User: The target is pyridoxal kinase from Digenea: MTYRVLSIQSHVVHGYVGNRSAVFPLQVLGIEVDFVNSVQLSNHTGYHTVKGQVLNAEDLKTLYKGLKANGLHQYTHVLTGYVGSASFLEAVAELVEDMKNDNPDLRYYCDPVLGDSGELYVPAELIPIYREKILPLADVILPNQFEAELLSECKIVDEKSALLCIRQIHLKFHVPTVILSSTDIVCSVNSRGSGPDESQDLMLGYASSHASSRQHSGDSQPTRPDEGQLNSPNSDELFDQVRFRIPILDGDFRGTGDLFAALTLAHLESERKKHKSINSIVVSVKCLPLILYPSFNRRELP

The starting binder is: SLLDLMGMSAKELRELLMALFREYSKRQKARKKKKDGDGDDEAELERIFRQIMLVMPLLMLKMMNSDDHDPFAPYVEVIPR

Computed backbone of the complex, before any changes:
């Protein structure tokens, strides 16, 4: 099977964020990728001066109309990252929904870039749009702790609350796979026989799969989740979950989140292909600690 | 070079990746202690990140084509249902 990814992310002329971080790794892994640059900036926003252009919602819809008119919109995957405006995010939802109507097997990988460590990078009005329009369409989301808390309206302070937050996302929004890429939960490991320099605190991350959170059937009836599914005695048996222990390195790693999202798509889809209809996250996460390595708990804005 | 990287084993690529991330962190720390924006520091950080961008996909490709032991198995645990 040949994968065709549509990547809708930021672009910089110089440097590595957004599509500049995501497209090349996908190509190296033999994955066909077309990309739409939601913004085109000279460089990332950490520089003194930033100049560029913003693609608006109408422009995005126009590009899609052209692709569709020529029968070129038959993508197997969509990947999205940073989005700066409500109208653009709504347009993304419209495009994904339309593509899924034509290809029900399309898988949407959404990095819900909202912020990090208590700092919101985007207008707050994007939060309800993610909750109401984007997450119900997403097959995989890759939030950090801050983003997961905003989307779930849960607070994470320990593993129990982290798993509850993830469960809320699965059941409330019907997202089959949730990858909580970082948390503030730290575990200390005393390395026996490794020497003093290998004593370290490790950050916890999680990956979770809910085997029947979404079913795309041939009937035209929209499927809404049962409101009482959170209380079902059998729902706990449908979660396949893992924790990652991730070394913590000091630093601000610009663009690593966008790289992580692209590599996660490549890895998970490769594992799904090998196992055909596997919903078990255990087999699919063999390489995720590598992708999360080291701590990728900061994201770069355009 | 890319050809040199393609000839490296998964273990060698992982060790290189570790070294690249540690070097990036070290240089970013040193830059924060300087108050001025040194162009050499920013250029060197970008150079290291470019190398990370090459190494990570290649390591992943080698691991995806192998059924050998996962070198990260000690860092991943199944959560019981």
């Amino acid at each position: 099977m040949t994968y065709r990814v549509l990547s809708i992310q930021s672009h910089v002329v110089h440097g590595y964020v957004g599509n500049r971080s995501a497209v090349f790794p996908l190509q190296v892994l033999g994955i066909e990728v077309d990309f739409v640059n939601s913004v085109q900036l000279s460089n990332h926003t950490g520089y003194h001066t930033v100049k560029g252009q913003v693609l608006n919602a109408e422009d995005l819809k126009t590009l899609y109309k052209g692709l569709k008119a020529n029968g070129l919109h038959q993508y197997t995957h969509v990947l999205t990252g940073y989005v700066g405006s409500a109208s653009f995010l709504e347009a993304v939802a419209e495009l994904v929904e339309d593509m899924k109507n034509d290809n029900p097997d399309l898988r949407y990988y959404c990095d819900p870039v909202l912020g990090d460590s208590g700092e919101l990078y985007v207008p707050a009005e994007l939060i309800p749009i993610y909750r109401e329009k984007i997450l119900p369409l997403a097959d995989v989301i890759l939030p950090n702790q801050f983003e997961a808390e905003l989307l779930s309206e849960c607070k994470i302070v320990d593993e129990k609350s982290a798993l509850l937050c993830i469960r809320q996302i699965h059941l409330k929004f019907h997202v089959p796979t949730v990858i909580l890429s970082s948390t503030d939960i730290v575990c200390s490991v005393n390395s026996r026989g490794s020497g003093p320099d290998e004593s370290q605190d490790l950050m916890l991350g999680y990956a979770s799969s809910h085997a029947s959170s979404r079913q795309h059937s041939g009937d035209s009836q929209p499927t809404r989740p049962d409101e009482g599914q959170l209380n079902s005695p059998n729902s706990d048996e449908l979660f396949d979950q893992v924790r990652f222990r991730i070394p913590i390195l000091d630093g601000d790693f610009r663009g690593t989140g966008d790289l992580f999202a692209a590599l996660t798509l490549a890895h998970l889809e490769s594992e799904r292909k090998k196992h055909k209809s596997i919903n078990s996250i255990v087999v699919s996460v063999k390489c995720l600690p590598l992708i999360l390595y080291p701590s990728f708990n900061r994201r770069e804005l355009p | 070079s890319l050809l040199d990287l393609m000839g490296m084993s998964a273990k060698e690529l992982r060790e290189l990746l570790m070294a690249l991330f540690r070097e990036y962190s070290k240089r970013q720390k040193a830059r924060k202690k300087k108050k001025d924006g040194d162009g050499d520091d920013e250029a060197e950080l970008e150079r290291i990140f470019r190398q990370i961008m090459l190494v990570m996909p290649l390591l992943m490709l080698k691991m995806m084509n192998s059924d050998d032991h996962d070198p990260f198995a000690p860092y991943v645990e199944v959560i019981p249902r």

Expert: All structures and binding effects here are predictions, so experiments might show something different.

User: The first step puts alanine in place of binder Lys33, which has no stable contact, and aspartate in place of Glu77, which pairs backbones with target Arg243 and salt-bridges Arg243 and Arg245. Favourable or unfavourable?

Expert: Neither; the prediction is neutral. Asp77 keeps those bonds, so a shorter acid apparently suffices. The start remains the running best, which only an improvement replaces.

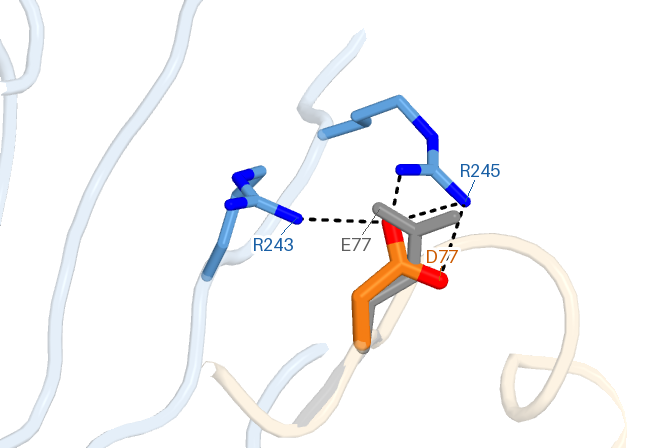
Aspartate (orange) in place of binder Glu77 (gray), with target Arg243 and Arg245 (blue). Here and below, any dashes link polar atoms that lie close in one sampled model; only those that persist from model to model count as bonds in the text.

User: What is the impact of alanine in place of Pro57, which touches target Pro25, Val28 and Leu263, and valine in place of Met63, which touches target Cys287?

Expert: Predicted binding strength increases, and both swaps carry forward. Ala57 keeps target Pro25 and Val28, while Val63 grazes target His267. Removing a proline may steady the binder's third helix, though neither swap is tested alone.

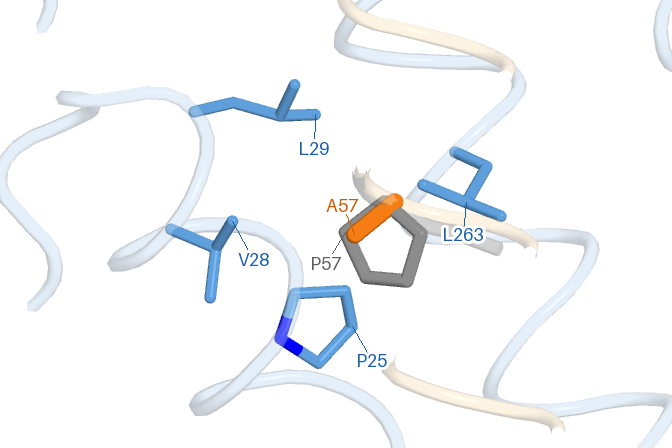
Alanine in place of Pro57, with target Pro25, Val28 and Leu263.

User: Tyrosine goes in place of Arg14, which lacks stable contacts, and leucine in place of Met53, which meets target Tyr16, Ser21, Phe24 and Leu259. True or false: this outperforms the running best.

Expert: False; a tie is predicted. Leu53 keeps all those partners except Phe24, suggesting that a similarly sized hydrophobic residue serves.

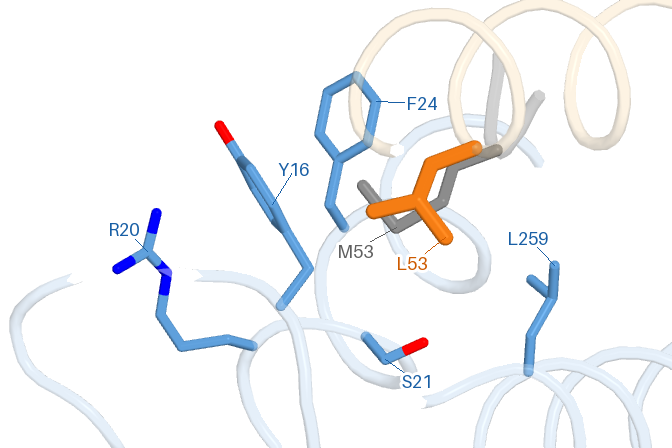
Leucine in place of Met53, with target Tyr16, Ser21, Phe24 and Leu259.

User: Is proline in place of Arg14, with phenylalanine in place of Met53 at that same patch, favourable?

Expert: It is predicted to be unfavourable. Phe53 trades target Ser21 for Pro25, and binder Ala57 loses target Val28. The ring may fit awkwardly, or proline may disturb the binder's second helix.

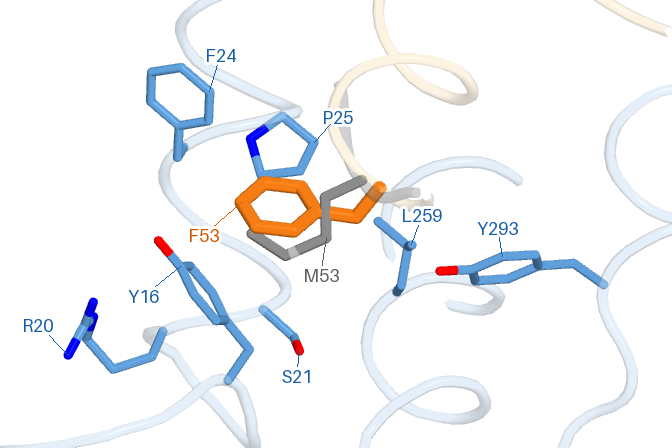
Phenylalanine in place of Met53, with target Tyr16, Phe24, Pro25 and Leu259.

User: How does binding respond to tyrosine in place of Glu42, which touches target Tyr47, and lysine in place of Leu61, which touches target Leu29?

Expert: Computed strength is unaffected. Tyr42 adds target His44 and a hydrogen bond to the target's Gly46 backbone, without evident benefit. Lys61 still reaches Leu29, probably through its hydrocarbon stem.

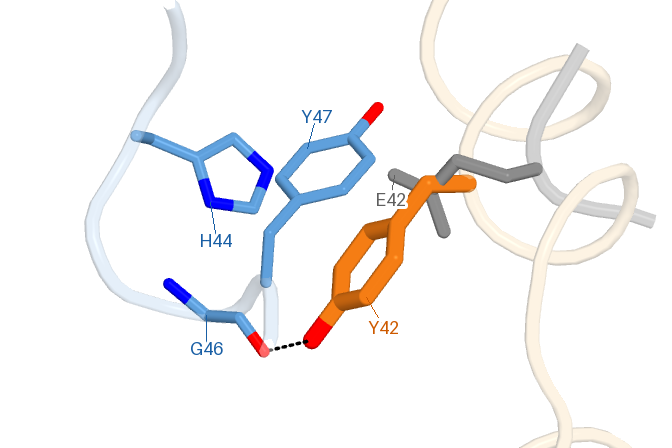
Tyrosine in place of Glu42, with target His44, Gly46 and Tyr47.

User: True or false: alanines in place of Leu61, resting on target Leu29, and Val63, grazing target His267, beat the running best.

Expert: False; they are expected to tie. Both alanines only brush those partners, so bulk seems dispensable at these third-helix positions.

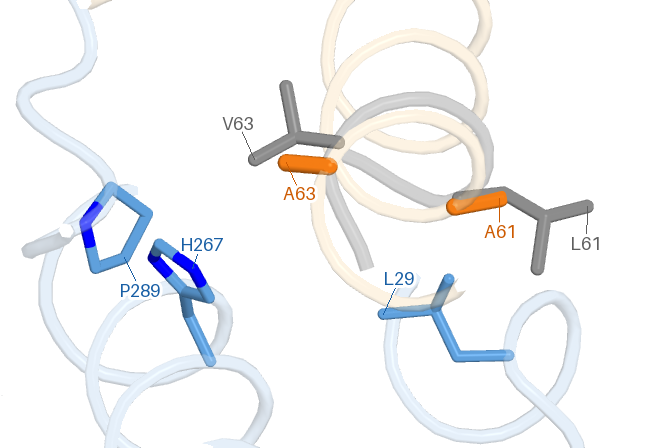
Alanines in place of Leu61 and Val63, with target Leu29 and His267.

User: Valine goes in place of Phe21, which contacts target Leu249, Phe253, Thr256 and Pro294, and serine in place of Arg50, which contacts target Tyr16. Favourable or unfavourable?

Expert: Neither, as modelled. Ser50 keeps its partner, but Val21 only skims target Leu249, Phe253 and Pro294. The contacts don't explain why this is tolerated.

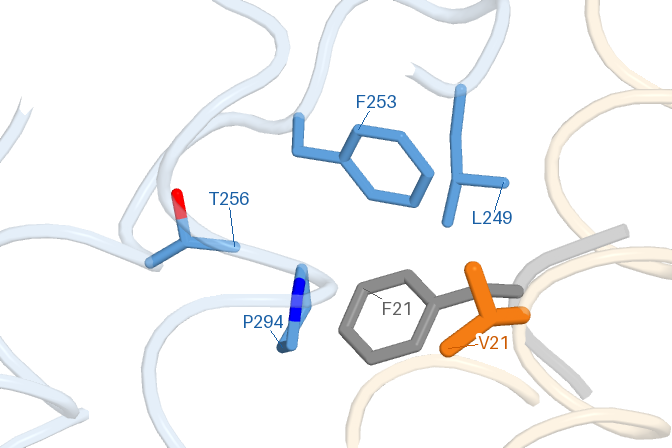
Valine in place of Phe21, with target Leu249, Phe253 and Pro294.

User: What follows from methionine in place of Phe49, which lies against target Tyr16, Gly255 and Thr256, and aspartate in place of Glu77, bonded to target Arg243?

Expert: Predicted binding is unchanged. Met49 keeps only Tyr16, while Asp77 adds a salt bridge to target Arg245. The effects may cancel, or both be small.

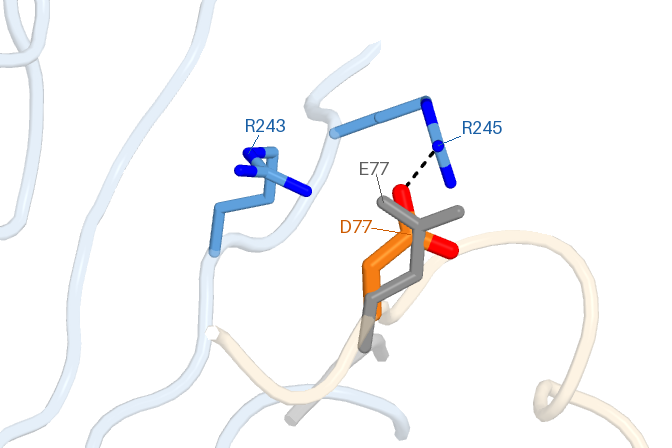
Aspartate in place of Glu77, with target Arg243 and Arg245.

User: Methionine goes in place of Ser25, hydrogen-bonded to the target's Asp250 backbone, and phenylalanine in place of Glu42, beside target Tyr47. True or false: this binds better.

Expert: False; the prediction is a tie. Met25 loses the bond but lies along target Leu249, Asp250, Gly251 and Phe253, and Phe42 adds target His44 and Gly46. Broader packing may merely offset the loss.

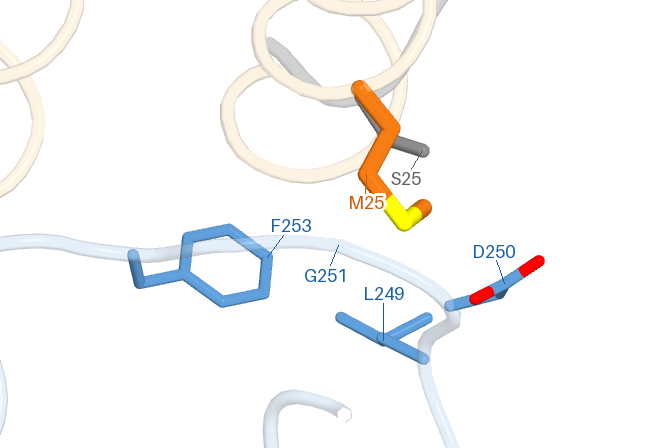
Methionine in place of Ser25, with target Leu249, Asp250 and Phe253.

User: Phenylalanine goes in place of Tyr75, which pairs backbones with target Arg245, and glutamate in place of Ile79, which pairs with target Gln241 and nestles against Leu163, Tyr206, Val242 and Arg243. Favourable or unfavourable?

Expert: Unfavourable, by prediction. Phe75 shifts to target Tyr293, and Glu79 has only a salt bridge to target Arg243. Backbone pairing disappears at binder positions 75, 77 and 79. A charge at this largely hydrophobic site plausibly dislodges the tail, though either swap could contribute.

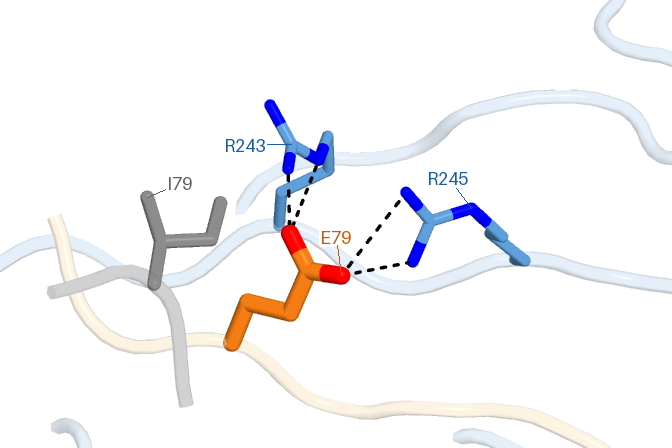
Glutamate in place of Ile79, with target Arg243 and Arg245 and the old binder overlaid on the new pose.

User: What is the impact of tryptophan in place of Arg14, which has no lasting partner, and aspartate in place of Glu42, on target Tyr47?

Expert: Modelled binding is unaffected. Trp14 finds no partner either and Asp42 keeps Tyr47, so the interface probably changes little.

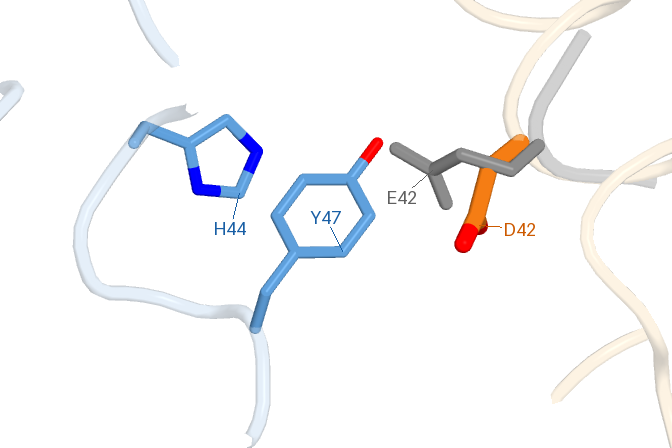
Aspartate in place of Glu42, with target His44 and Tyr47.

User: True or false: threonine in place of Ser25, bonded to target Asp250, and tyrosine in place of Leu54, brushing target Phe24, outperform the running best.

Expert: False; a tie is expected. Thr25 touches Asp250 without the hydrogen bond, and Tyr54 settles against Phe24. That bond again seems replaceable.

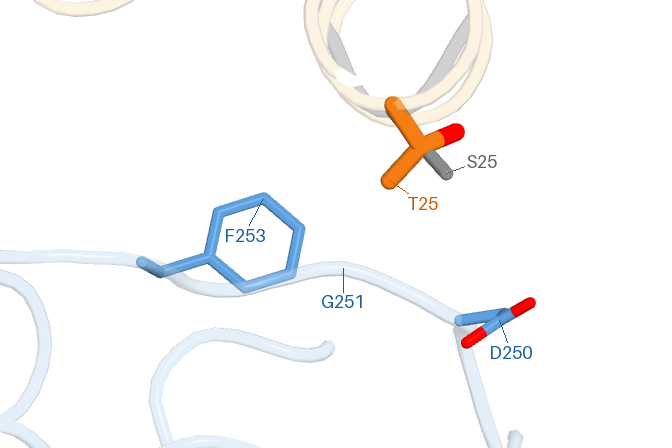
Threonine in place of Ser25, with target Asp250, Gly251 and Phe253.

User: Is it favourable to put proline in place of Arg22, which skims target Leu249, and phenylalanine in place of Leu61, on target Leu29?

Expert: It is predicted to be neutral. Pro22 has no stable contact, and Phe61 retains Leu29. Proline often strains a helix, and the contacts don't explain its tolerance here.

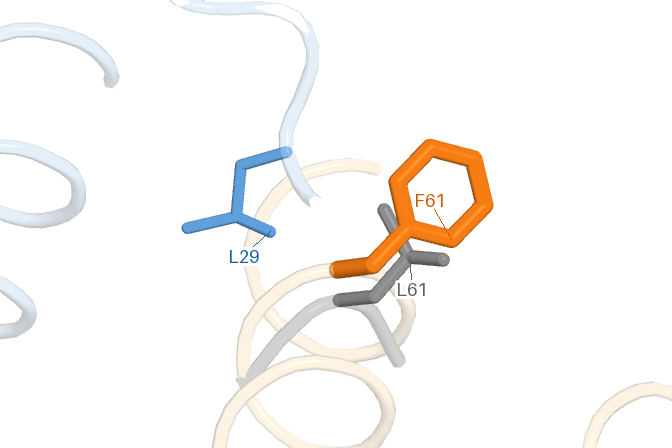
Phenylalanine in place of Leu61, with target Leu29.

User: How does binding respond to arginine in place of Met18, which touches target Pro247, and glutamate in place of Ile79, seated by target Leu163 and Tyr206?

Expert: Predicted strength decreases. Arg18 just reaches target Tyr293. Glu79 salt-bridges target Arg243 but loses the hydrophobic seat and backbone pairing. Both Glu79 variants fare worse, which implicates that swap without isolating it.

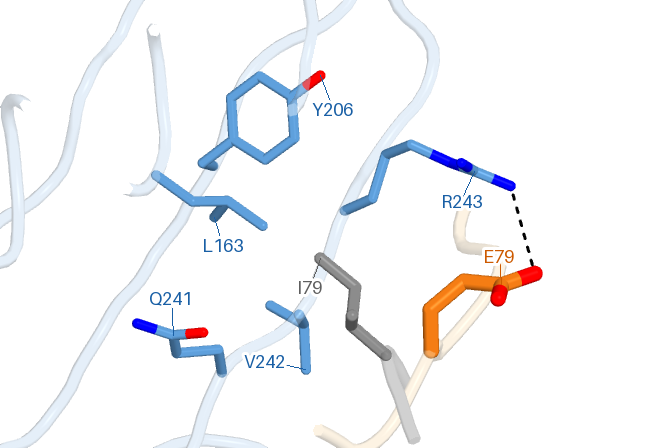
Glutamate in place of Ile79, with target Leu163, Tyr206, Gln241 and Arg243.

User: Leucine goes in place of Gln28, which touches target Gly251 and hydrogen-bonds the Asp252 backbone, and phenylalanine in place of Leu54, grazing target Phe24. True or false: this binds better.

Expert: False; they tie in the predictions. Leu28 loses the bond but adds target Phe253, while Phe54 meets target Phe24 and Val28. Nonpolar contact may compensate for the bond.

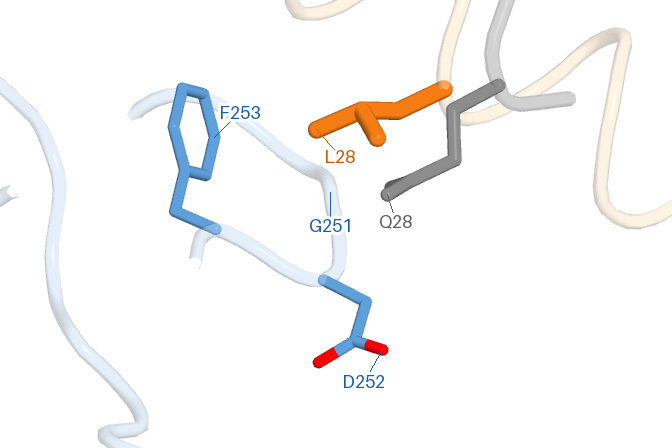
Leucine in place of Gln28, with target Gly251, Asp252 and Phe253.

User: Serine goes in place of Met56, which presses against target Leu259 and Leu263, and asparagine in place of His69, a loop residue without stable contacts. Favourable or unfavourable?

Expert: Favourable, as predicted, and both swaps join the running best. Ser56 only brushes those leucines, Asn69 stays free, and binder Met64 gains target Ala266, as it also does in steps that bring no improvement. Less bulk might let the helix settle, but the contacts establish neither the reason nor the swap responsible.

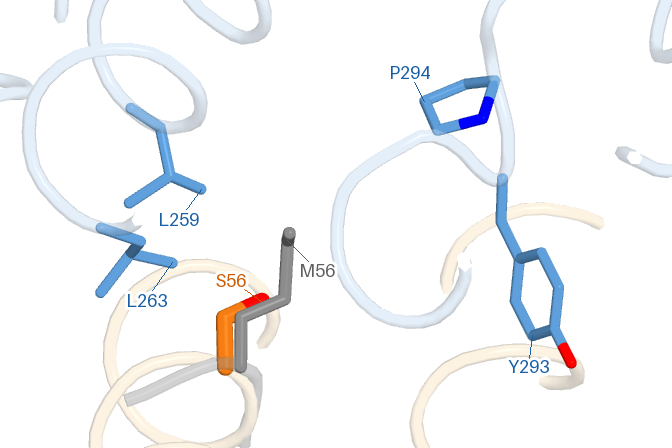
Serine in place of Met56, with target Leu259 and Leu263.

User: What is the impact of alanine in place of Ser56, beside those leucines, and leucine in place of Phe72, on target Pro289 and Leu290?

Expert: Computed binding is unaffected. Ala56 stays in light contact, Leu72 moves to target Lys286 and Cys287, and binder Asp67 loses its salt bridge to target Lys274. Serine's hydroxyl appears unnecessary.

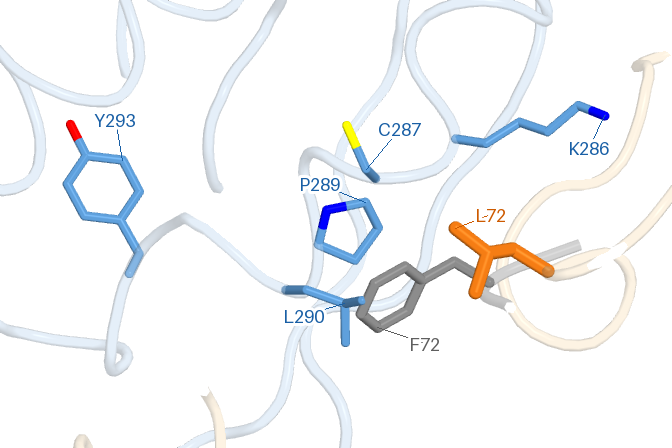
Leucine in place of Phe72, with target Lys286, Cys287, Pro289 and Leu290.

User: Which design is best overall?

Expert: The one carrying Ser56, Ala57, Val63 and Asn69, which has a confidently modelled interface and is predicted to bind better than the start: SLLDLMGMSAKELRELLMALFREYSKRQKARKKKKDGDGDDEAELERIFRQIMLVSALLMLKVMNSDDNDPFAPYVEVIPR

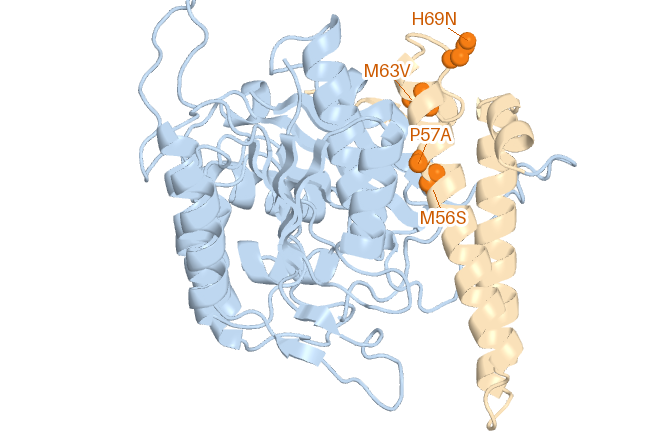
The final complex, with the target pale blue, the binder pale orange and changed side chains as orange spheres.

User: What does this target want from a binder?

Expert: The predictions favour a largely hydrophobic helix across target Tyr16, Phe24, Leu29 and Leu259. In the binder, that means methionine or leucine at 53 and small residues at 56 and 57, although each was judged alongside another swap. The neighbouring helix covers target Leu249 to Phe253 through binder Phe21, Ser25 and Gln28, which tolerate substitution.

They also favour a tail that pairs backbones with target Gln241, Arg243 and Arg245, with an acid at binder position 77 and hydrophobic isoleucine at 79. They argue against glutamate at 79 and against combining proline at 14 with phenylalanine at 53. Aromatic rings at binder positions 42, 54 and 61 bring no predicted gain.